User: The target is a DUF4258 domain-containing protein from Actinomycetota.

Target sequence: MSTGPVIADSARRHAIDDRDIIHAFNHPMWFEELGDGLVMIIGPSRSAQMVEVGVVDSEAGPVIVHAMPARRKFLR

Starting minibinder, the first reference: EDAFYRALRRVLARILRRGLSFAELVSLASRALEFLPYDAEEDEDIRELVREIEEAKTKEEVEEAIREIIRVLERM

Folding the sequences together gives this model.
């Protein structure tokens, strides 16, 4: 059984509930690979509000380093 | 210590090291910079540097702007 992603303190700067961050992480509507292991995910919170989630690879698995309400420029 | 800014700085530093063409450098850097968080996106130094990349005529101008963006992000 794999464990879920680790949520770094930087991901909590915008006060998104951890469960909403995880929901968006697990239900990507789209994503962008920025290089060097950094991926940005756009997906819904549990209340269907769009969240942007930044994830980096690590030896221990994915680490969520960024989460905030998705900025309008990423919503189509 | 913001892990997301550190990840973005690593992406930008990698782009500088790749020996990219002028067009590739502009394209990849501009793409990564679209994901700057709200407070960095509104920073006047960052906004001017992004504009300098958009208006650059040489690879060296783009590279210097990217280096300076990295320095600004280190202070944030």
């Amino acid at each position: 059984m794999s464990t879920g992603p680790v949520i770094a303190d930087s991901a909590r700067r915008h006060a998104i509930d951890d469960r909403d961050i995880i929901h968006a992480f697990n239900h990507p509507m789209w994503f962008e690979e920025l290089g060097d292991g950094l991926v940005m995910i756009i997906g819904p919170s549990r209340s269907a509000q769009m969240v942007e989630v930044g994830v980096v690879d690590s030896e221990a698995g994915p680490v969520i380093v960024h989460a905030m309400p998705a900025r309008r420029k990423f919503l189509r | 210590e913001d892990a997301f800014y550190r990840a973005l700085r690593r992406v930008l530093a990698r782009i500088l090291r790749r020996g990219l063409s002028f067009a590739e450098l502009v394209s990849l850097a501009s793409r990564a910079l679209e994901f700057l968080p709200y407070d960095a996106e509104e920073d006047e130094d960052i906004r001017e540097l992004v504009r300098e990349i958009e208006e650059a005529k040489t690879k060296e101008e783009v590279e210097e702007a990217i280096r300076e963006i990295i320095r600004v992000l280190e202070r944030m």

The structures and binding outcomes here are all computer predictions, not measurements.

Would the binder bind better or worse after D2P?

Expert: Much worse, according to the prediction. Binder D2 sits in a loop just before helix 1 and forms a salt bridge with target R13. With proline there, the binder cannot be placed reliably on the target. Losing the negative charge may be responsible, though proline also restricts the backbone. The starting design remains the reference.

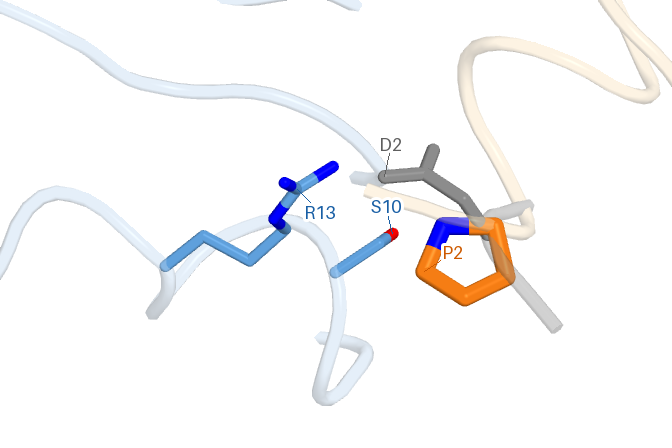
D2P is laid onto the earlier design's pose, with the old side chain gray, the new one orange, and target S10 and R13 blue. Only one of the repeated predictions is pictured each time, with dashes for its possible hydrogen bonds; the description keeps to bonds found in a majority of the models.

User: What consequence does F4Q have for binding to the target?

Expert: Predicted binding becomes weaker, so F4 stays. From binder helix 1, its ring rests against target L38, M40, V65 and H66. Glutamine reaches target V56 and V65 in a shifted pose, where new salt bridges form but binder D2, A3 and L8 lose their contacts. A polar amide probably suits this largely hydrophobic patch poorly.

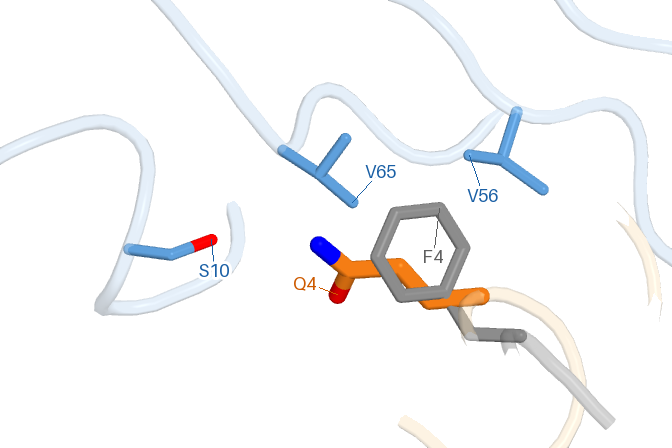
F4Q is shown with the old binder laid onto the new pose, beside target S10, V56 and V65.

User: Does E41W bring about stronger binding than that of the reference?

Expert: No, modelled binding weakens greatly, and the mutation is dropped. E41, in binder helix 3, pairs with the positive charges of target R71 and K73. The mutant has no dependable binding arrangement, so the contacts cannot show why. A bulky ring may be hard to accommodate here in this design.

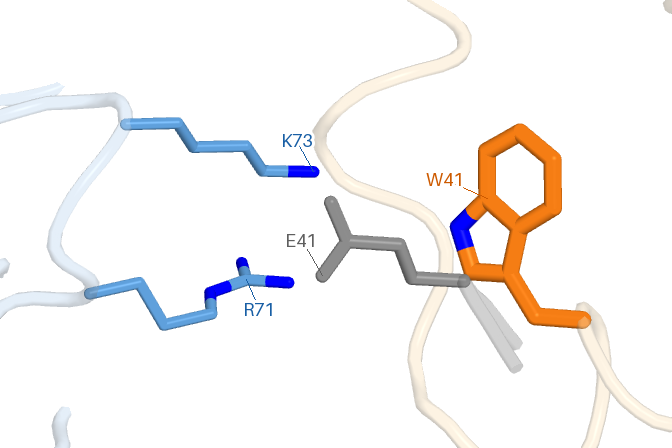
E41W is shown beside target R71 and K73.

User: Does L8K leave binding intact?

Expert: No, it is predicted to impair binding severely. L8, in binder helix 1, lies against target L38, whereas the lysine mutant finds no convincing position. The likely cost is putting a charge into a contact between hydrophobic side chains. L8 is kept.

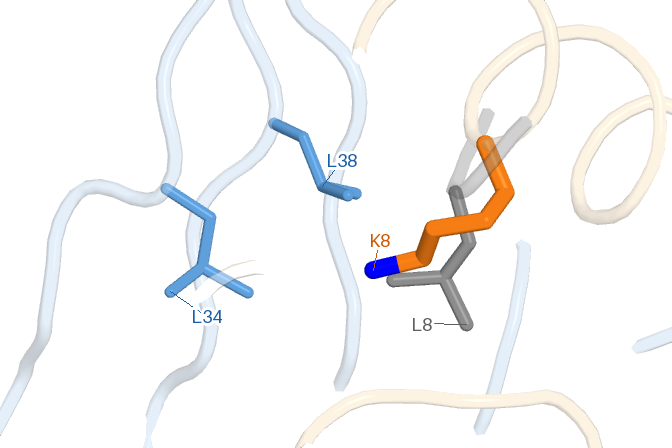
L8K appears with target L34 and L38.

User: What's the binding verdict on E34M?

Expert: Unfavorable: much weaker predicted binding, so the reference is unchanged. Binder E34, in helix 2, makes a backbone hydrogen bond to target K73. Methionine could in principle keep such a bond, yet the mutant's placement becomes uncertain. The contacts do not explain this loss.

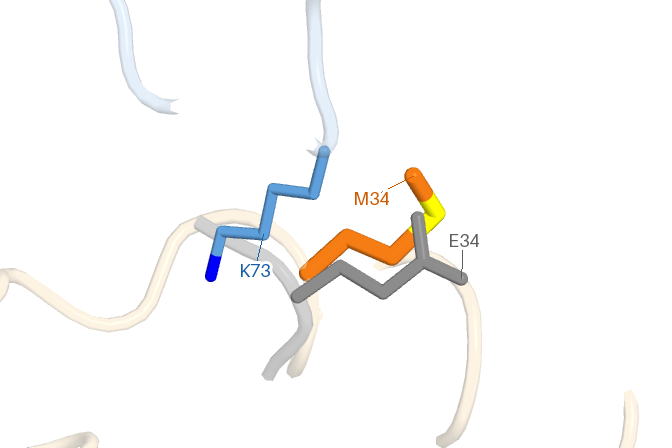
E34M is shown next to target K73.

User: Is binding gained or reduced with F35W?

Expert: Gained, by a wide predicted margin. Binder F35, at the end of helix 2, contacts target E32, L34, M40 and F74 and makes a backbone hydrogen bond to R71. Tryptophan keeps these partners, now hydrogen bonding to E32, and extends to target W30, I42 and E52. Its larger ring system probably fills the site better while supplying a donor that phenylalanine lacks. Elsewhere, binder R14 gains a salt bridge with target D36, and binder E34 pairs with target K73 and meets F74. This mutant becomes the reference.

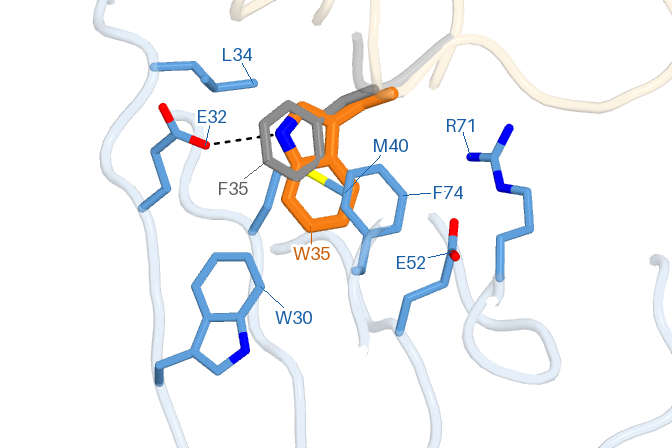
F35W is shown among target W30, E32, L34, M40, E52, R71 and F74.

User: Would the binder bind better or worse after W35I?

Expert: Far worse, the prediction suggests. Binder W35 spans a broad target surface that includes W30, M40 and F74, and with isoleucine no reliable complex emerges. A short, branched side chain presumably cannot cover that area, and it offers no hydrogen bond to target E32. W35 is carried forward.

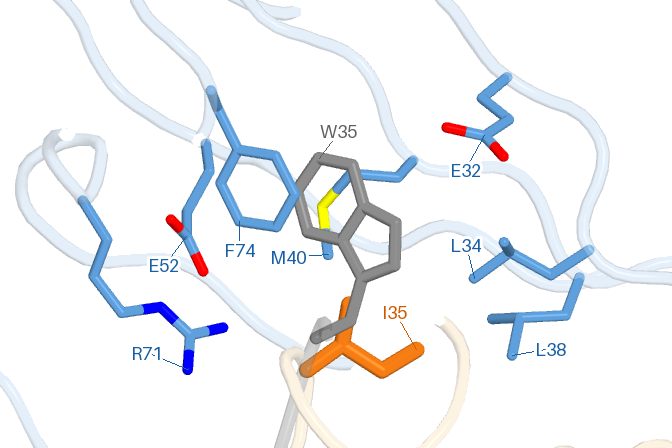
W35I appears among target E32, L34, L38, M40, E52, R71 and F74.

User: What consequence does R14E have for binding?

Expert: Essentially none; computed binding is about the same. R14, in binder helix 1, forms a salt bridge with target D36. Glutamate brings a like charge close to D36, but also rests against it and hydrogen bonds to its backbone. These effects may offset one another, or the original bridge may contribute little. The reference keeps R14.

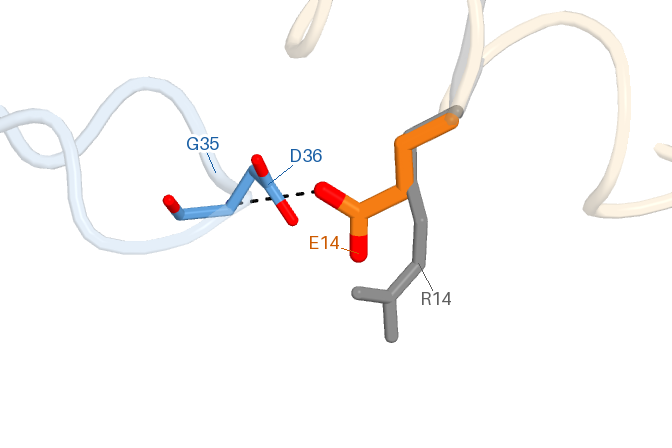
R14E is shown near target G35 and D36.

User: Does D2Y give stronger binding than the reference?

Expert: No, predicted binding weakens sharply, and D2 stays. The binder's tyrosine lies against target S10 and R13 and hydrogen bonds to H66, but the salt bridge with R13 is gone. Since proline also fares badly here, the negative charge seems to be worth more than these added contacts.

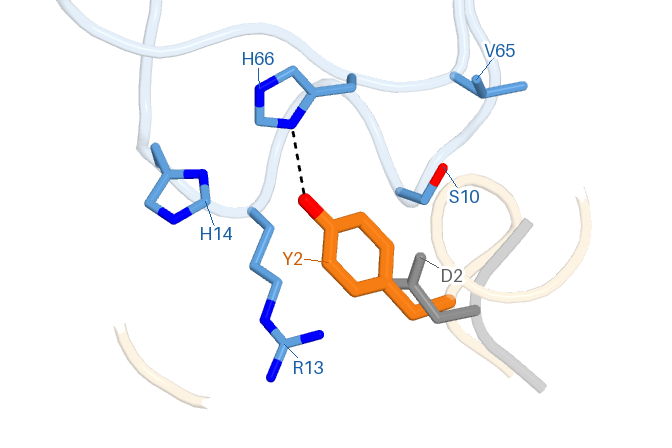
D2Y appears with target S10, R13, H14, V65 and H66.

User: Does Y38P leave binding intact?

Expert: Yes, and it is predicted to improve it greatly. Binder Y38, at the start of helix 3, contacts target M68 and R71. Proline keeps only M68, and binder E34 loses touch with target F74, so the contacts do not account for the gain. Proline often suits the first turn of a helix and may help hold this segment in shape. The new reference carries F35W and Y38P.

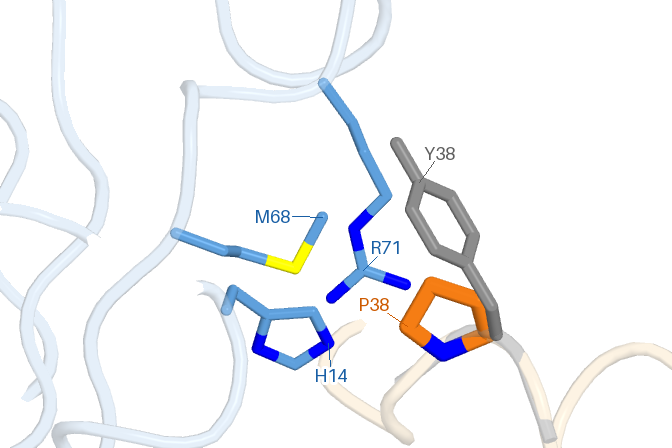
Y38P is shown with target H14, M68 and R71.

User: What's the binding verdict on R10F?

Expert: Unfavorable: binding is expected to be much weaker. R10, in binder helix 1, forms a salt bridge with target D36, which phenylalanine only grazes. Binder E34 also loses its bridge to target K73, and binder W35 its contact with target W30. An acidic loop residue probably gains little from a nonpolar ring, and R10 is retained.

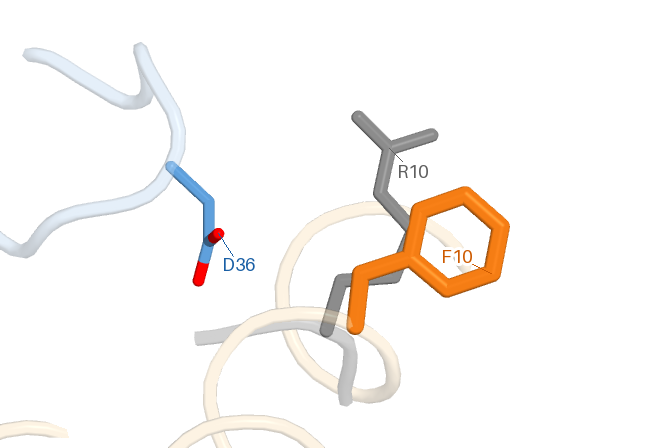
R10F is shown beside target D36.

User: Is binding gained or reduced with E41L?

Expert: Neither; it is about unchanged in the prediction. Leucine only brushes target R71 and K73, giving up the salt bridges of binder E41. Binder E34 also loses its bridge to target K73, while binder P38 gains contact with target R71. These charge pairs therefore look dispensable in this reference, which nevertheless keeps E41.

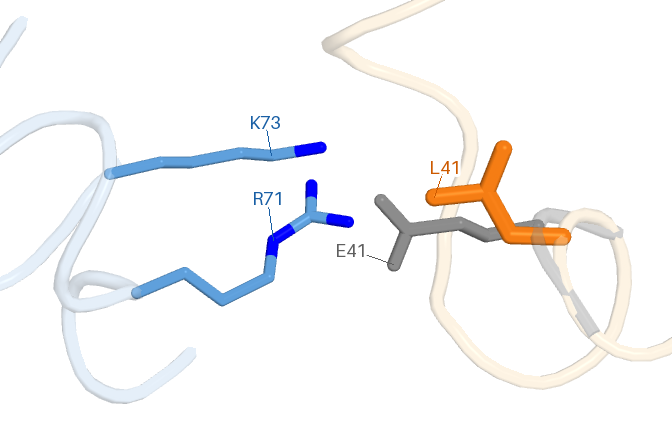
E41L appears alongside target R71 and K73.

User: Would the binder bind better or worse after E41S?

Expert: Neither, predicted binding is similar, and E41 stays. Serine makes no salt bridges and scarcely reaches target R71, while binder E34 regains contact with target F74. With both leucine and serine tolerated, the loss with E41W may reflect tryptophan's bulk, or a starting design less able to absorb changes.

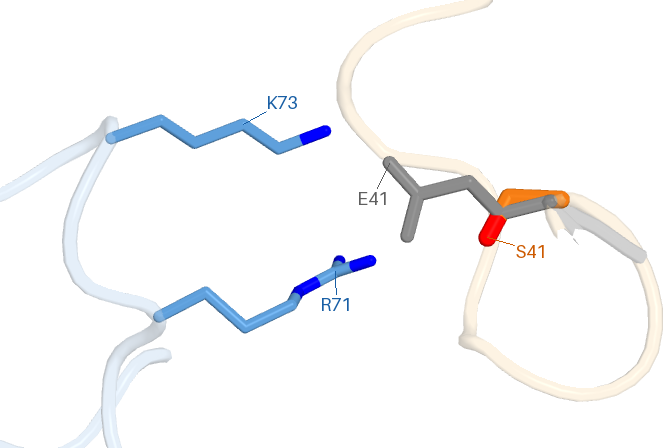
E41S is shown with target R71 and K73.

User: What consequence does I15Q have for binding?

Expert: Modelled binding becomes much weaker, so I15 is kept. This residue of binder helix 1 has no persistent target contact, and glutamine only skims target L34 and G35. Some new contacts appear elsewhere, but binder A7 leaves target L38, and binder R10 and R31 lose their bridges to target D36 and E32. Isoleucine may support the helix arrangement that presents those residues.

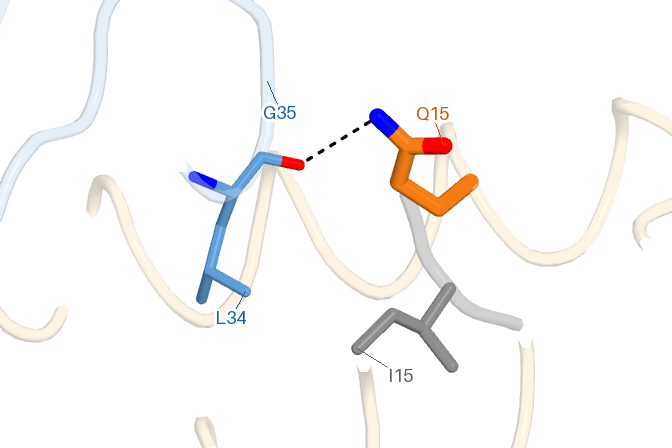
I15Q appears near target L34 and G35.

User: Does E34I bring about stronger binding than that of the reference?

Expert: No; predicted binding roughly matches the reference, which keeps E34. Isoleucine preserves the backbone hydrogen bond to target K73 and trades the salt bridge with it for contact with target F74. The charge thus seems optional here. Why methionine fares so differently is unclear, though that mutant lacks F35W and Y38P.

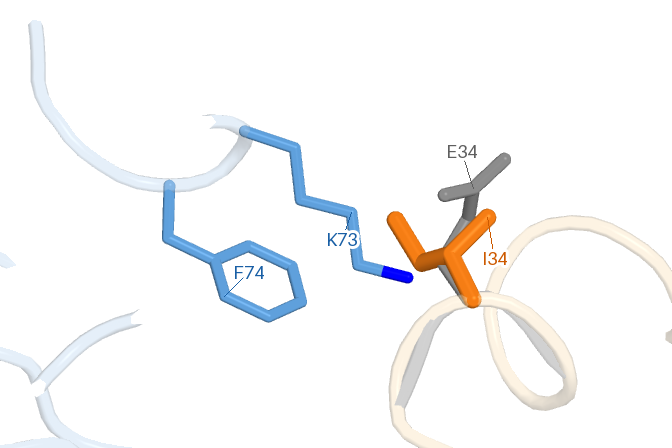
E34I is shown beside target K73 and F74.

User: Does V11A leave binding intact?

Expert: No, it badly impairs computed binding. V11, in binder helix 1, touches target L34 and L38, while alanine reaches only L34. Binder F4 and L8 also lose target L38, and F4 loses target M40, although binder A32 and W35 pick up contacts. Valine's extra bulk probably keeps this hydrophobic cluster seated, and V11 stays.

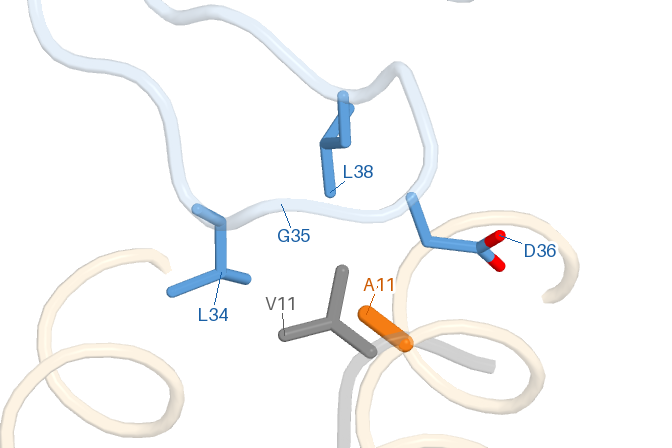
V11A appears with target L34, G35, D36 and L38.

User: What's the binding verdict on A32I?

Expert: Indifferent: no real change is predicted. A32, in binder helix 2, makes only glancing contact with target L34, and so does the larger isoleucine. Binder F4 and L8 lose contact with target L38 at no evident cost, which suggests that those losses alone do not explain V11A. The reference keeps A32.

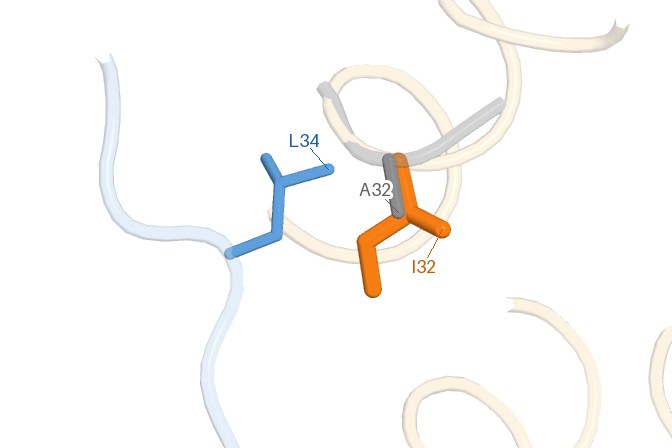
A32I is shown next to target L34.

User: Is binding gained or reduced with F4T?

Expert: Reduced, and heavily so in the prediction. Threonine hydrogen bonds to the backbone of target V65 and still meets H66, but gives up the ring's contacts with target L38 and M40. Binder P37 gains contact with target H66, while binder W35 loses target E52 and its backbone bond to R71. As with glutamine, a smaller polar side chain seems unable to replace the ring, so F4 stays.

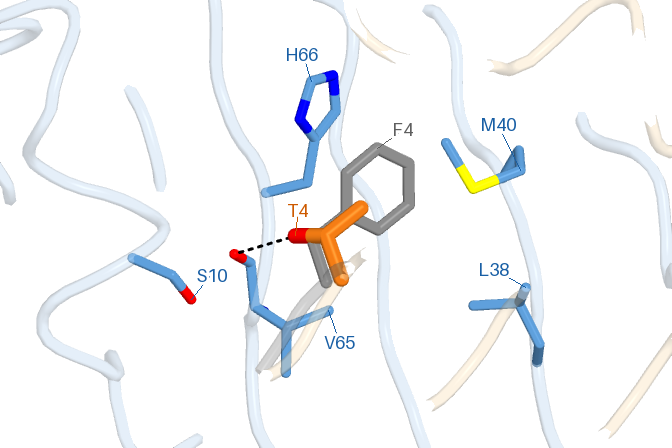
F4T appears among target S10, L38, M40, V65 and H66.

User: Which design is best overall?

Expert: The one carrying F35W and Y38P, which has a confidently modelled interface and is predicted to bind far better than the start.

Its sequence: EDAFYRALRRVLARILRRGLSFAELVSLASRALEWLPPDAEEDEDIRELVREIEEAKTKEEVEEAIREIIRVLERM

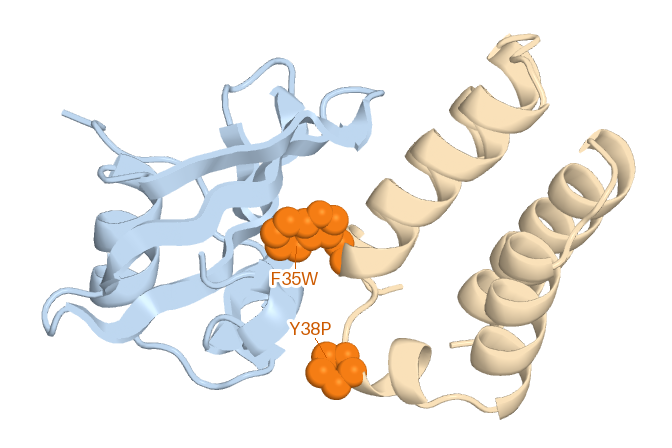
The whole final complex is shown with the target pale blue, the binder pale orange, and the side chains changed by F35W and Y38P as orange spheres.

User: What does this target want from a binder?

Expert: The predictions favor hydrophobic coverage of the target's strands around L34, L38 and M40, anchored by aromatic side chains. Tryptophan is the best of the residues tried at binder position 35, combining broad contact with a hydrogen bond to target E32. Binder F4 covers the patch toward target V65 and H66, supported by the binder's nonpolar L8 and V11. Proline is favored over tyrosine at binder position 38, and isoleucine over glutamine at 15, possibly for the binder's own shape.

Around that core, the predictions favor an acid at binder position 2 facing target R13 and arginine at 10 facing target D36. Binder positions 14, 32, 34 and 41 accept some substitutions in the improved designs, without gain. The changes to avoid are polar or charged residues in the hydrophobic cluster, smaller side chains at binder positions 4, 11 and 35, and loss of charge at 2 or 10. E34M and E41W are also disfavored, at least in the starting design.